The target is a cytidyltransferase-like domain-containing protein, possibly just one domain of it.

Target sequence: MKFILANSVFTDQRPLLLIRSSEFLNLKNTHTNIWTNGCFDVIHRGHIESLRFAKSLGDRLVVGVDSDERVKKSKGKARPFNKLEDRMEVLRAIEYVDEVVSFDNDEELRSCVKVVSPRFFVKGSDWKGKQLVGSEFAEELIFFDLKKGYSTTKILNKYGIK

Starting binder: MLFVFEVPDGNIAEAFDRRLEREPYLTPAQRRAYRRLRDEAQRLFDRLVADGTIAPDTGVVVAIEL

This is the structural model for those sequences.
């Protein structure tokens, strides 16, 4: 196993050394990588449609998943309904998902996207005009129009869960 | 299977072990392969510190694939 060193420059105050396996580098050079990220809590048809669309753009879809603490900060203490390791396991079982990674904060998210170096960074069109952390490491941003009527909140409400 | 995470303090093996806690569903063979990569990464970091290539407090991003 060979490790390849590269300095990561995120700030002058925090240079990071990249340690990576040689197999990872070979895949990156020969494949079109796609990145998307989100909570992916209670999976619904809207998630499936977005993942299928993202996968259709290239060879390898890497899905980034918010940690439980990151979800609590953005959606409140009652969320996520499903813990991180279970959300990751469900995603890995989805046909269109090739790799799953997780992150606690914006800095880790940027590191994930930089390492993946995706050609395409995909988000729902509701993110147009909003900051997409890590998108500076992608060649192109692609927005997907989500089918309305699907959400984790609507599913939980149907079951009387707040 | 892709793993990406930060190690802020040169404790490579500890960071690998902490990250592995998020993977309760790995097979024994996958766990062995992961631990081999952990030990190799720590040895690499230690060699780079020992030969003066990097400082002991150099931050690291790990990117590995099983």
């Amino acid at each position: 196993m060979k490790f390849i060193l590269a300095n990561s420059v995120f700030t002058d105050q925090r240079p990071l050394l990249l340690i990576r396996s040689s197999e990872f580098l070979n895949l990156k050079n020969t494949h079109t990588n796609i990145w998307t990220n989100g909570c992916f809590d209670v999976i619904h048809r809207g998630h499936i449609e977005s993942l299928r669309f993202a996968k259709s753009l290239g060879d390898r879809l890497v899905v980034g998943v918010d940690s439980d603490e990151r979800v609590k900060k953005s959606k409140g203490k009652a969320r996520p309904f499903n813990k991180l390791e279970d959300r990751m396991e469900v995603l890995r079982a989805i046909e269109y998902v090739d790799e799953v990674v997780s992150f606690d904060n914006d800095e880790e998210l940027r590191s994930c996207v930089k390492v993946v170096s995706p050609r395409f960074f995909v988000k729902g069109s509701d993110w147009k005009g909003k900051q997409l952390v890590g998108s500076e490491f992608a060649e192109e941003l692609i927005f997907f129009d989500l089918k309305k009527g699907y959400s984790t909140t609507k599913i939980l409400n149907k079951y009387g869960i707040k | 299977m892709l793993f990406v995470f930060e190690v802020p303090d040169g404790n490579i093996a500890e960071a690998f072990d902490r990250r592995l806690e998020r993977e309760p569903y790995l097979t024994p063979a996958q766990r062995r392969a992961y631990r081999r990569l952990r030990d190799e990464a720590q040895r690499l970091f230690d060699r780079l510190v020992a030969d003066g290539t990097i400082a002991p407090d150099t931050g690291v991003v790990v990117a590995i694939e099983l």

Every structure and binding change below is a computational prediction rather than an experimental observation.

The first mutant pairs R22A with P24A. In the binder's first helix, R22 touches target L84, hydrogen-bonds to S102 and forms a salt bridge with D104, while loop residue P24 rests on target E85. Predicted affinity falls sharply, and no reliable pose emerges. Lost polar contacts or a looser loop could each be responsible.

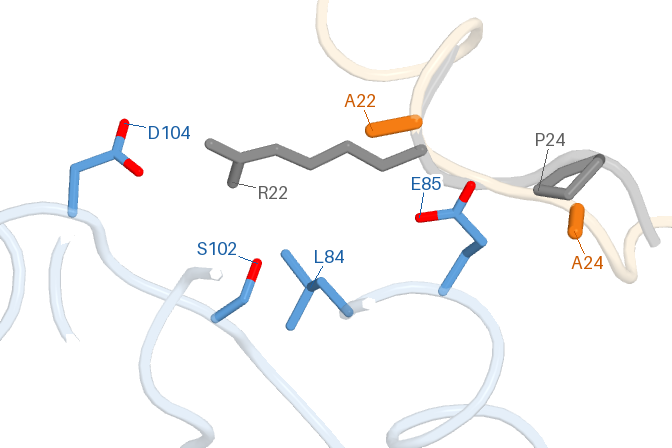
R22A and P24A overlaid on the starting pose near target L84, E85, S102 and D104, with old side chains gray, new ones orange and target residues blue. Only one of the repeated predictions is pictured each time, with dashes for its possible hydrogen bonds; the discussion ignores those that don't recur across predictions.

L37W changes a leucine in the binder's second helix that has no consistent target contact. The mutant comes out far behind in the prediction, without a dependable pose. The contacts don't explain this, though tryptophan may simply be too bulky here.

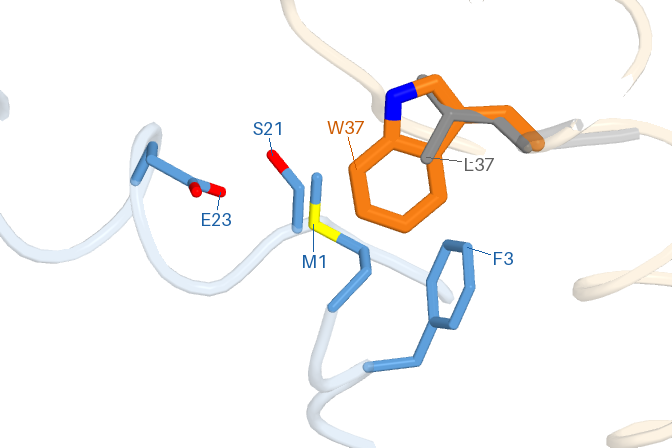
L37W overlaid on the starting pose, with target M1, F3, S21 and E23.

R22E reverses the charge of the arginine that meets target L84, S102 and D104. It is predicted to weaken binding greatly, and the binder's placement becomes uncertain. A glutamate would probably repel D104 where arginine paired with it.

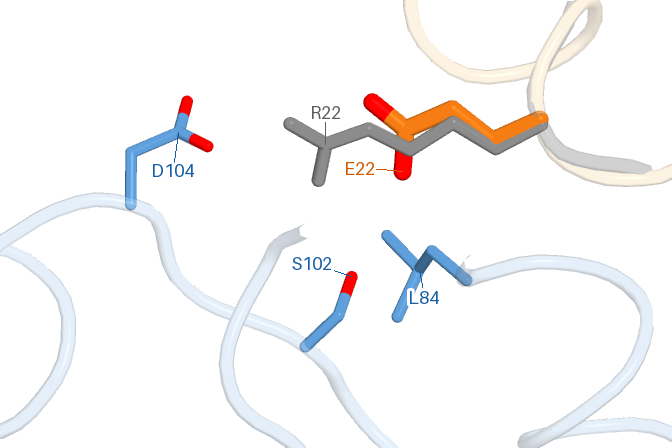
R22E overlaid on the starting pose, with target L84, S102 and D104.

Next come E23R and V61A. Binder loop residue E23 forms a salt bridge with target R92. V61, in the second strand, contacts target L16, L18 and S111 and pairs its backbone with L17 and I19. Predicted affinity falls, and no pose is convincing. Charge repulsion and reduced packing are both plausible causes.

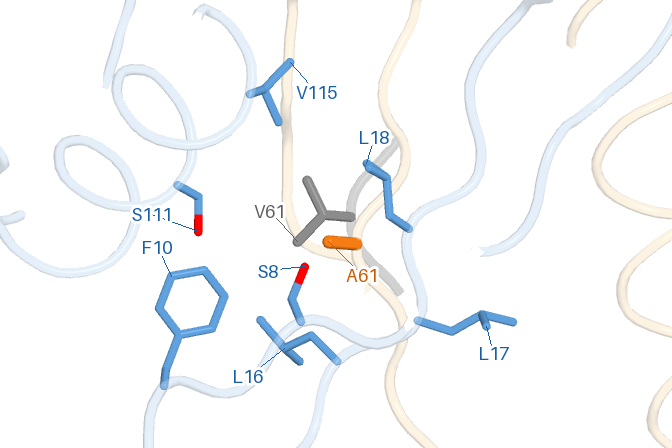
V61A overlaid on the starting pose, with target L16, L17, L18 and S111.

E23S alters only the binder's partner for target R92. This mutant lands far behind in the prediction and has no settled pose. Serine is short and neutral, so the result suggests that the salt bridge helps hold the starting design in place.

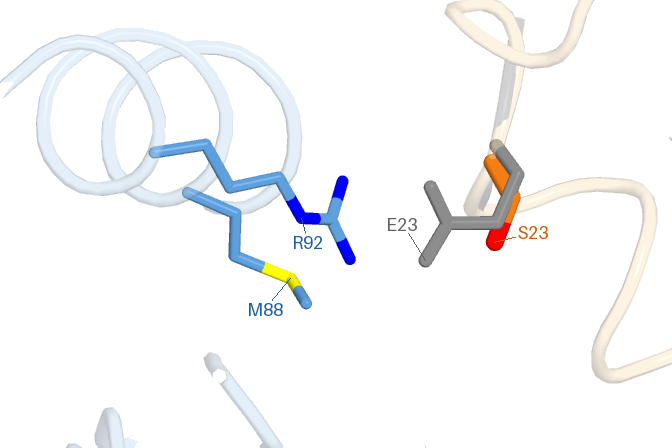
E23S overlaid on the starting pose, with target M88 and R92.

R19I and E23D both sit near target R92, where binder R19 brings a like charge and E23 an opposite one. Together they are predicted to weaken binding substantially, leaving no trustworthy pose. Aspartate keeps the charge but may lack the reach, although R19I could equally be at fault.

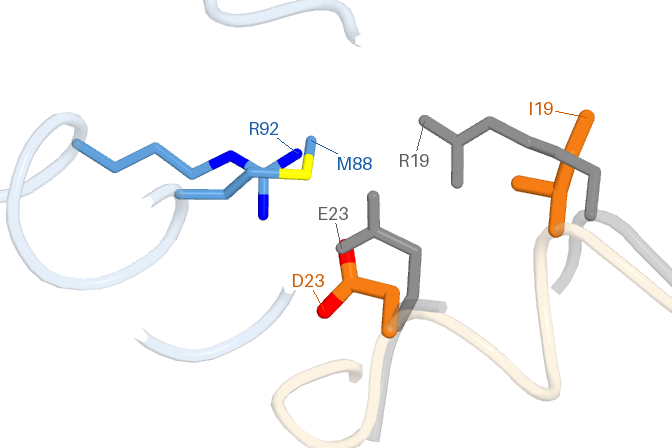
R19I and E23D overlaid on the starting pose, with target M88 and R92.

E65Q changes a glutamate in the binder's second strand that pairs with target R60 but also lies close to the acidic E99. Predicted affinity rises sharply, making this the new incumbent. Q65 hydrogen-bonds to both R60 and E99, makes a backbone hydrogen bond to target S21, and nestles against target E23, F24 and L27. A neutral amide can donate and accept hydrogen bonds, which likely lets it serve both charged neighbors without repelling either.

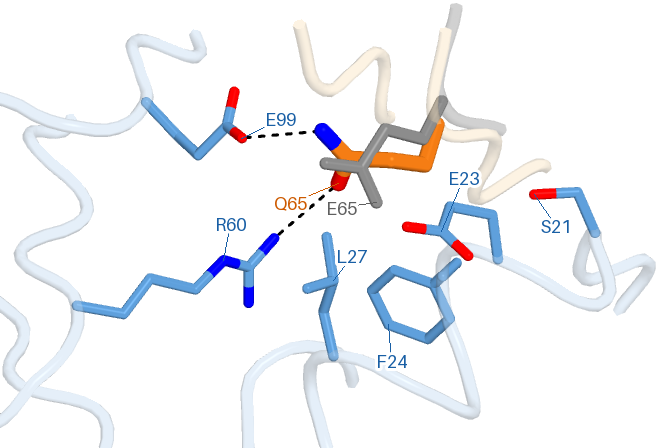
E65Q with target S21, E23, F24, L27, R60 and E99.

On that background, E23L and V60A replace the binder's partner for target R92 and a strand valine lying against target L17 and I19. The pair finishes well behind the incumbent in the prediction, with no clear pose. Leucine cannot form the salt bridge and alanine covers less hydrophobic surface, so either may contribute.

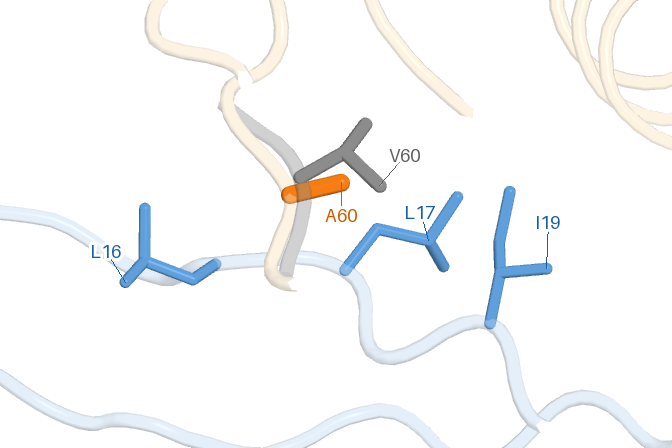
V60A overlaid on the incumbent's pose, with target L16, L17 and I19.

F45M swaps a phenylalanine in the binder's second helix that only grazes target L17. Predicted affinity drops steeply. M45 makes no lasting target contact, and the binder shifts, bringing V4 to target S111, R22 to E108 and L37 to R20. Those gains don't explain the decline; perhaps the ring supports the binder's own core.

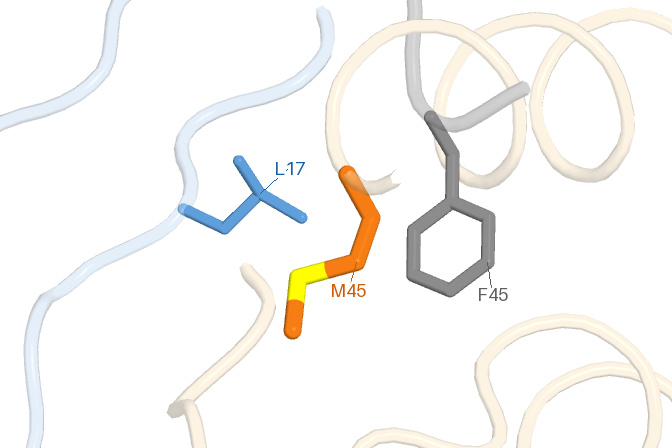
F45M with target L17.

The next mutant combines E23L with Q65E, changing the binder's salt bridge to target R92 and the glutamine bonded to R60 and E99. It is predicted to weaken binding severely and yields no reliable pose. Restoring a negative charge beside E99 probably hurts, as the earlier single mutation suggests, but E23L may add to the loss.

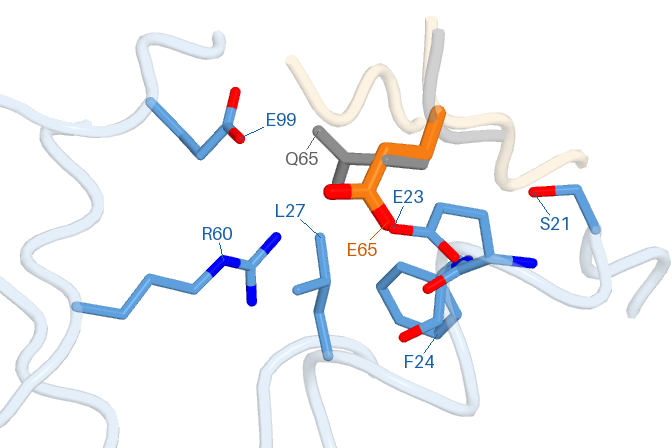
Q65E overlaid on the incumbent's pose, with target S21, E23, F24, L27, R60 and E99.

L2I and V4L alter the binder's first strand. L2 lies against target F24, E99 and V101, with a backbone hydrogen bond to E99, and V4 touches target C112. The mutant trails by a wide margin in the prediction, its placement unresolved. Both residues stay hydrophobic, so branching or size may matter at one or both sites.

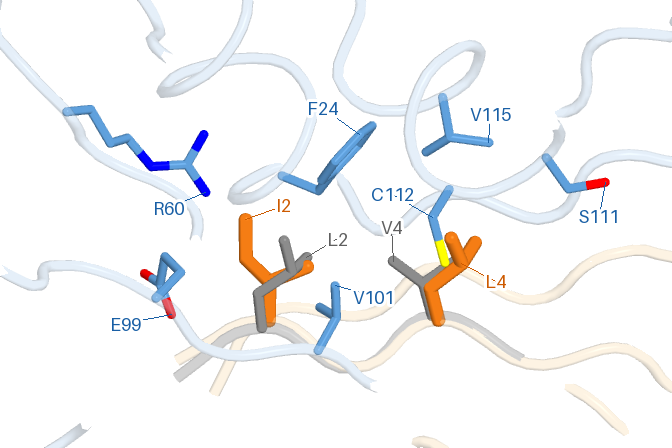
L2I and V4L overlaid on the incumbent's pose, with target F24, E99, V101 and C112.

V60M lengthens the binder side chain that covers target L17 and I19. Predicted affinity falls a long way. M60 keeps L17 but trades I19 for P15, and the pose moves. Binder E6 and R22 find salt bridges with target R14 and E108, while E6 loses its hydrogen bond to S111 and Y25 leaves target E89. A compact, branched valine seems to seat this strand better.

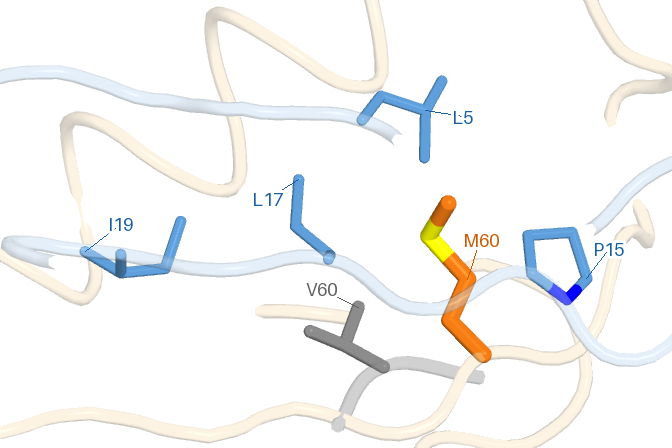
V60M with target L5, P15, L17 and I19.

E6L and L37M arrive together. In the incumbent, first-strand E6 hydrogen-bonds to target S111 but sits near the like-charged E108, and L37 now touches target F3. The mutant comes out ahead in the prediction and becomes the incumbent. L6 packs against E108, and M37 keeps the F3 contact. As the pose shifts, the backbone bond to target E99 passes from binder L2 to V4, which also reaches target V62. L2 exchanges target V101 for R60, and binder M1 leaves R92. Relief of charge repulsion is a reasonable explanation, though neither mutation is tested alone.

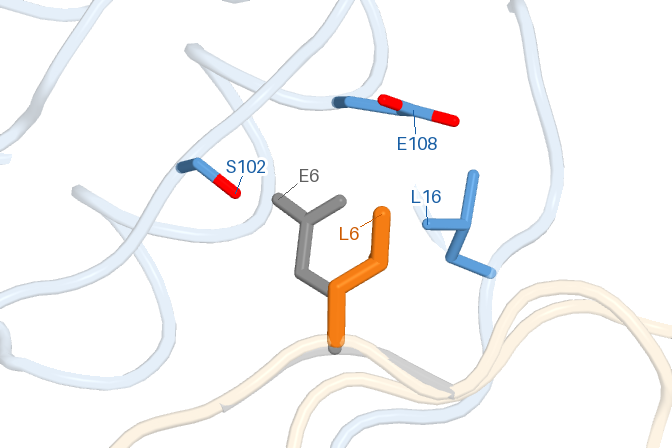
E6L with target L16, S102 and E108, the old binder overlaid on the new pose.

V61Y changes a binder valine now surrounded by target L16, L18, S111, C112 and V115, its backbone still paired with L17 and I19. It is predicted to weaken binding markedly, and no credible pose remains. Tyrosine probably overfills this space and disturbs the strand pairing.

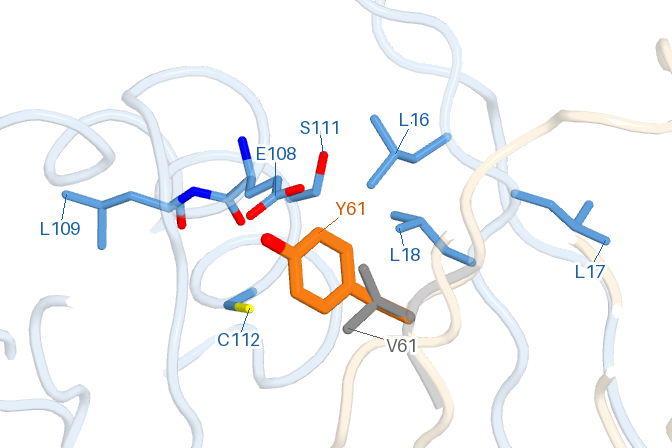
V61Y overlaid on the incumbent's pose, with target L16, L17, L18, S111 and C112.

M37I and A63K replace the binder's contact with target F3 and a strand alanine that touches target F24 and V115 while its backbone bonds to I19 and S21. Predicted affinity plunges, with no firm pose. A long, charged lysine may not fit that hydrophobic spot, but the isoleucine's share is unknown.

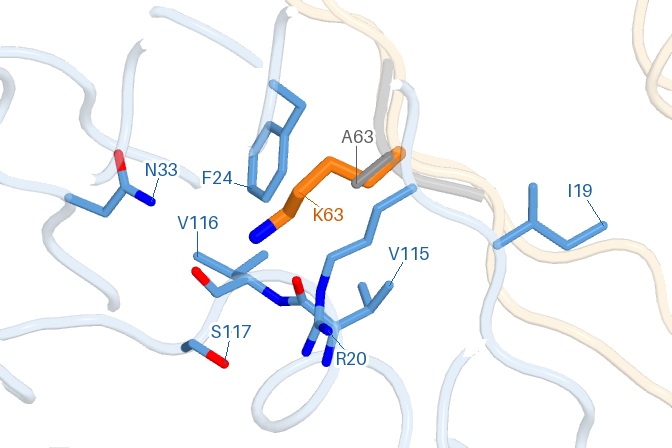
A63K overlaid on the incumbent's pose, with target I19, R20, F24 and V115.

L44K and L48A both fall in the binder's second helix, where L44 brushes target L5 and I19 and L48 leans on L17. The prediction puts this mutant far behind and cannot place it with confidence. Adding a charge and trimming a leucine could spoil either this hydrophobic contact or the binder's fold.

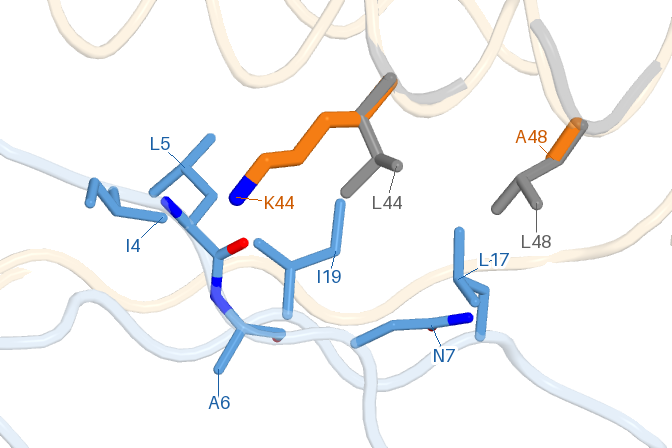
L44K and L48A overlaid on the incumbent's pose, with target L5, L17 and I19.

R19M and A41E involve one binder residue from each helix. R19, still near target R92, now forms a salt bridge with E99, while A41 has no regular target contact. Predicted affinity falls heavily, and the pose is uncertain. The missing salt bridge may matter, as may a new charge near hydrophobic target L5 and I19.

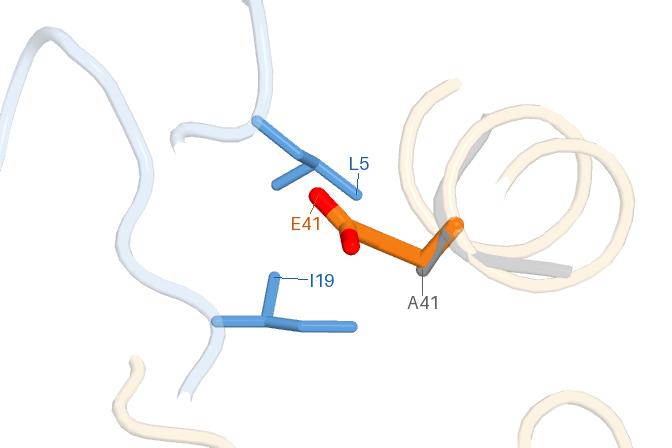
A41E overlaid on the incumbent's pose, with target L5 and I19.

The best design overall carries E6L, L37M and E65Q. It comes out far ahead of the start in the prediction, with a confidently modelled interface.

Final binder: MLFVFLVPDGNIAEAFDRRLEREPYLTPAQRRAYRRMRDEAQRLFDRLVADGTIAPDTGVVVAIQL

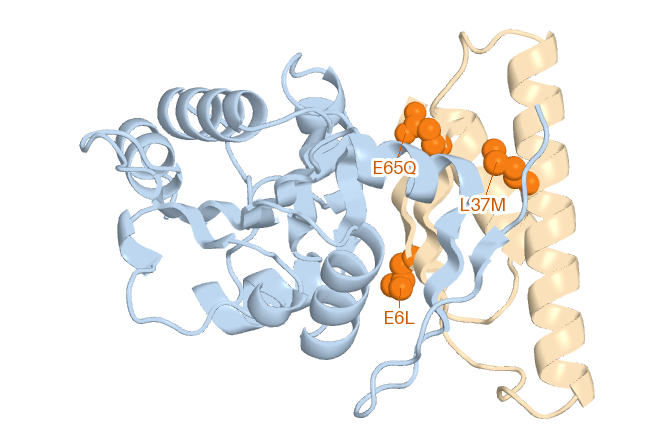
The final complex, with the target pale blue, the binder pale orange and side chains that differ from the start as orange spheres.

For this target, the predictions favor a binder strand that pairs with the backbone of target L17, I19 and S21, here through binder G59, V61 and A63. Its side chains should be compact and hydrophobic: valine at 60 over target L17 and I19, valine at 61 between L18 and V115, and probably alanine at 63. Binder L2 and V4 add packing around target F24, V62 and V101, while M37 and L48 cover target F3 and L17.

The clearest computed preference is for neutral glutamine over glutamate at binder 65, beside target R60 and E99. Leucine at 6, against target E108, may follow the same logic, and binder R19 offers E99 an opposite charge. Binder R22 and E23 tolerate none of the changes tried, although their original salt bridges are absent from the final pose. The predictions argue against acids facing target acids, bulky side chains on the paired strand, and assuming that a residue with little target contact, such as binder F45, is free to change.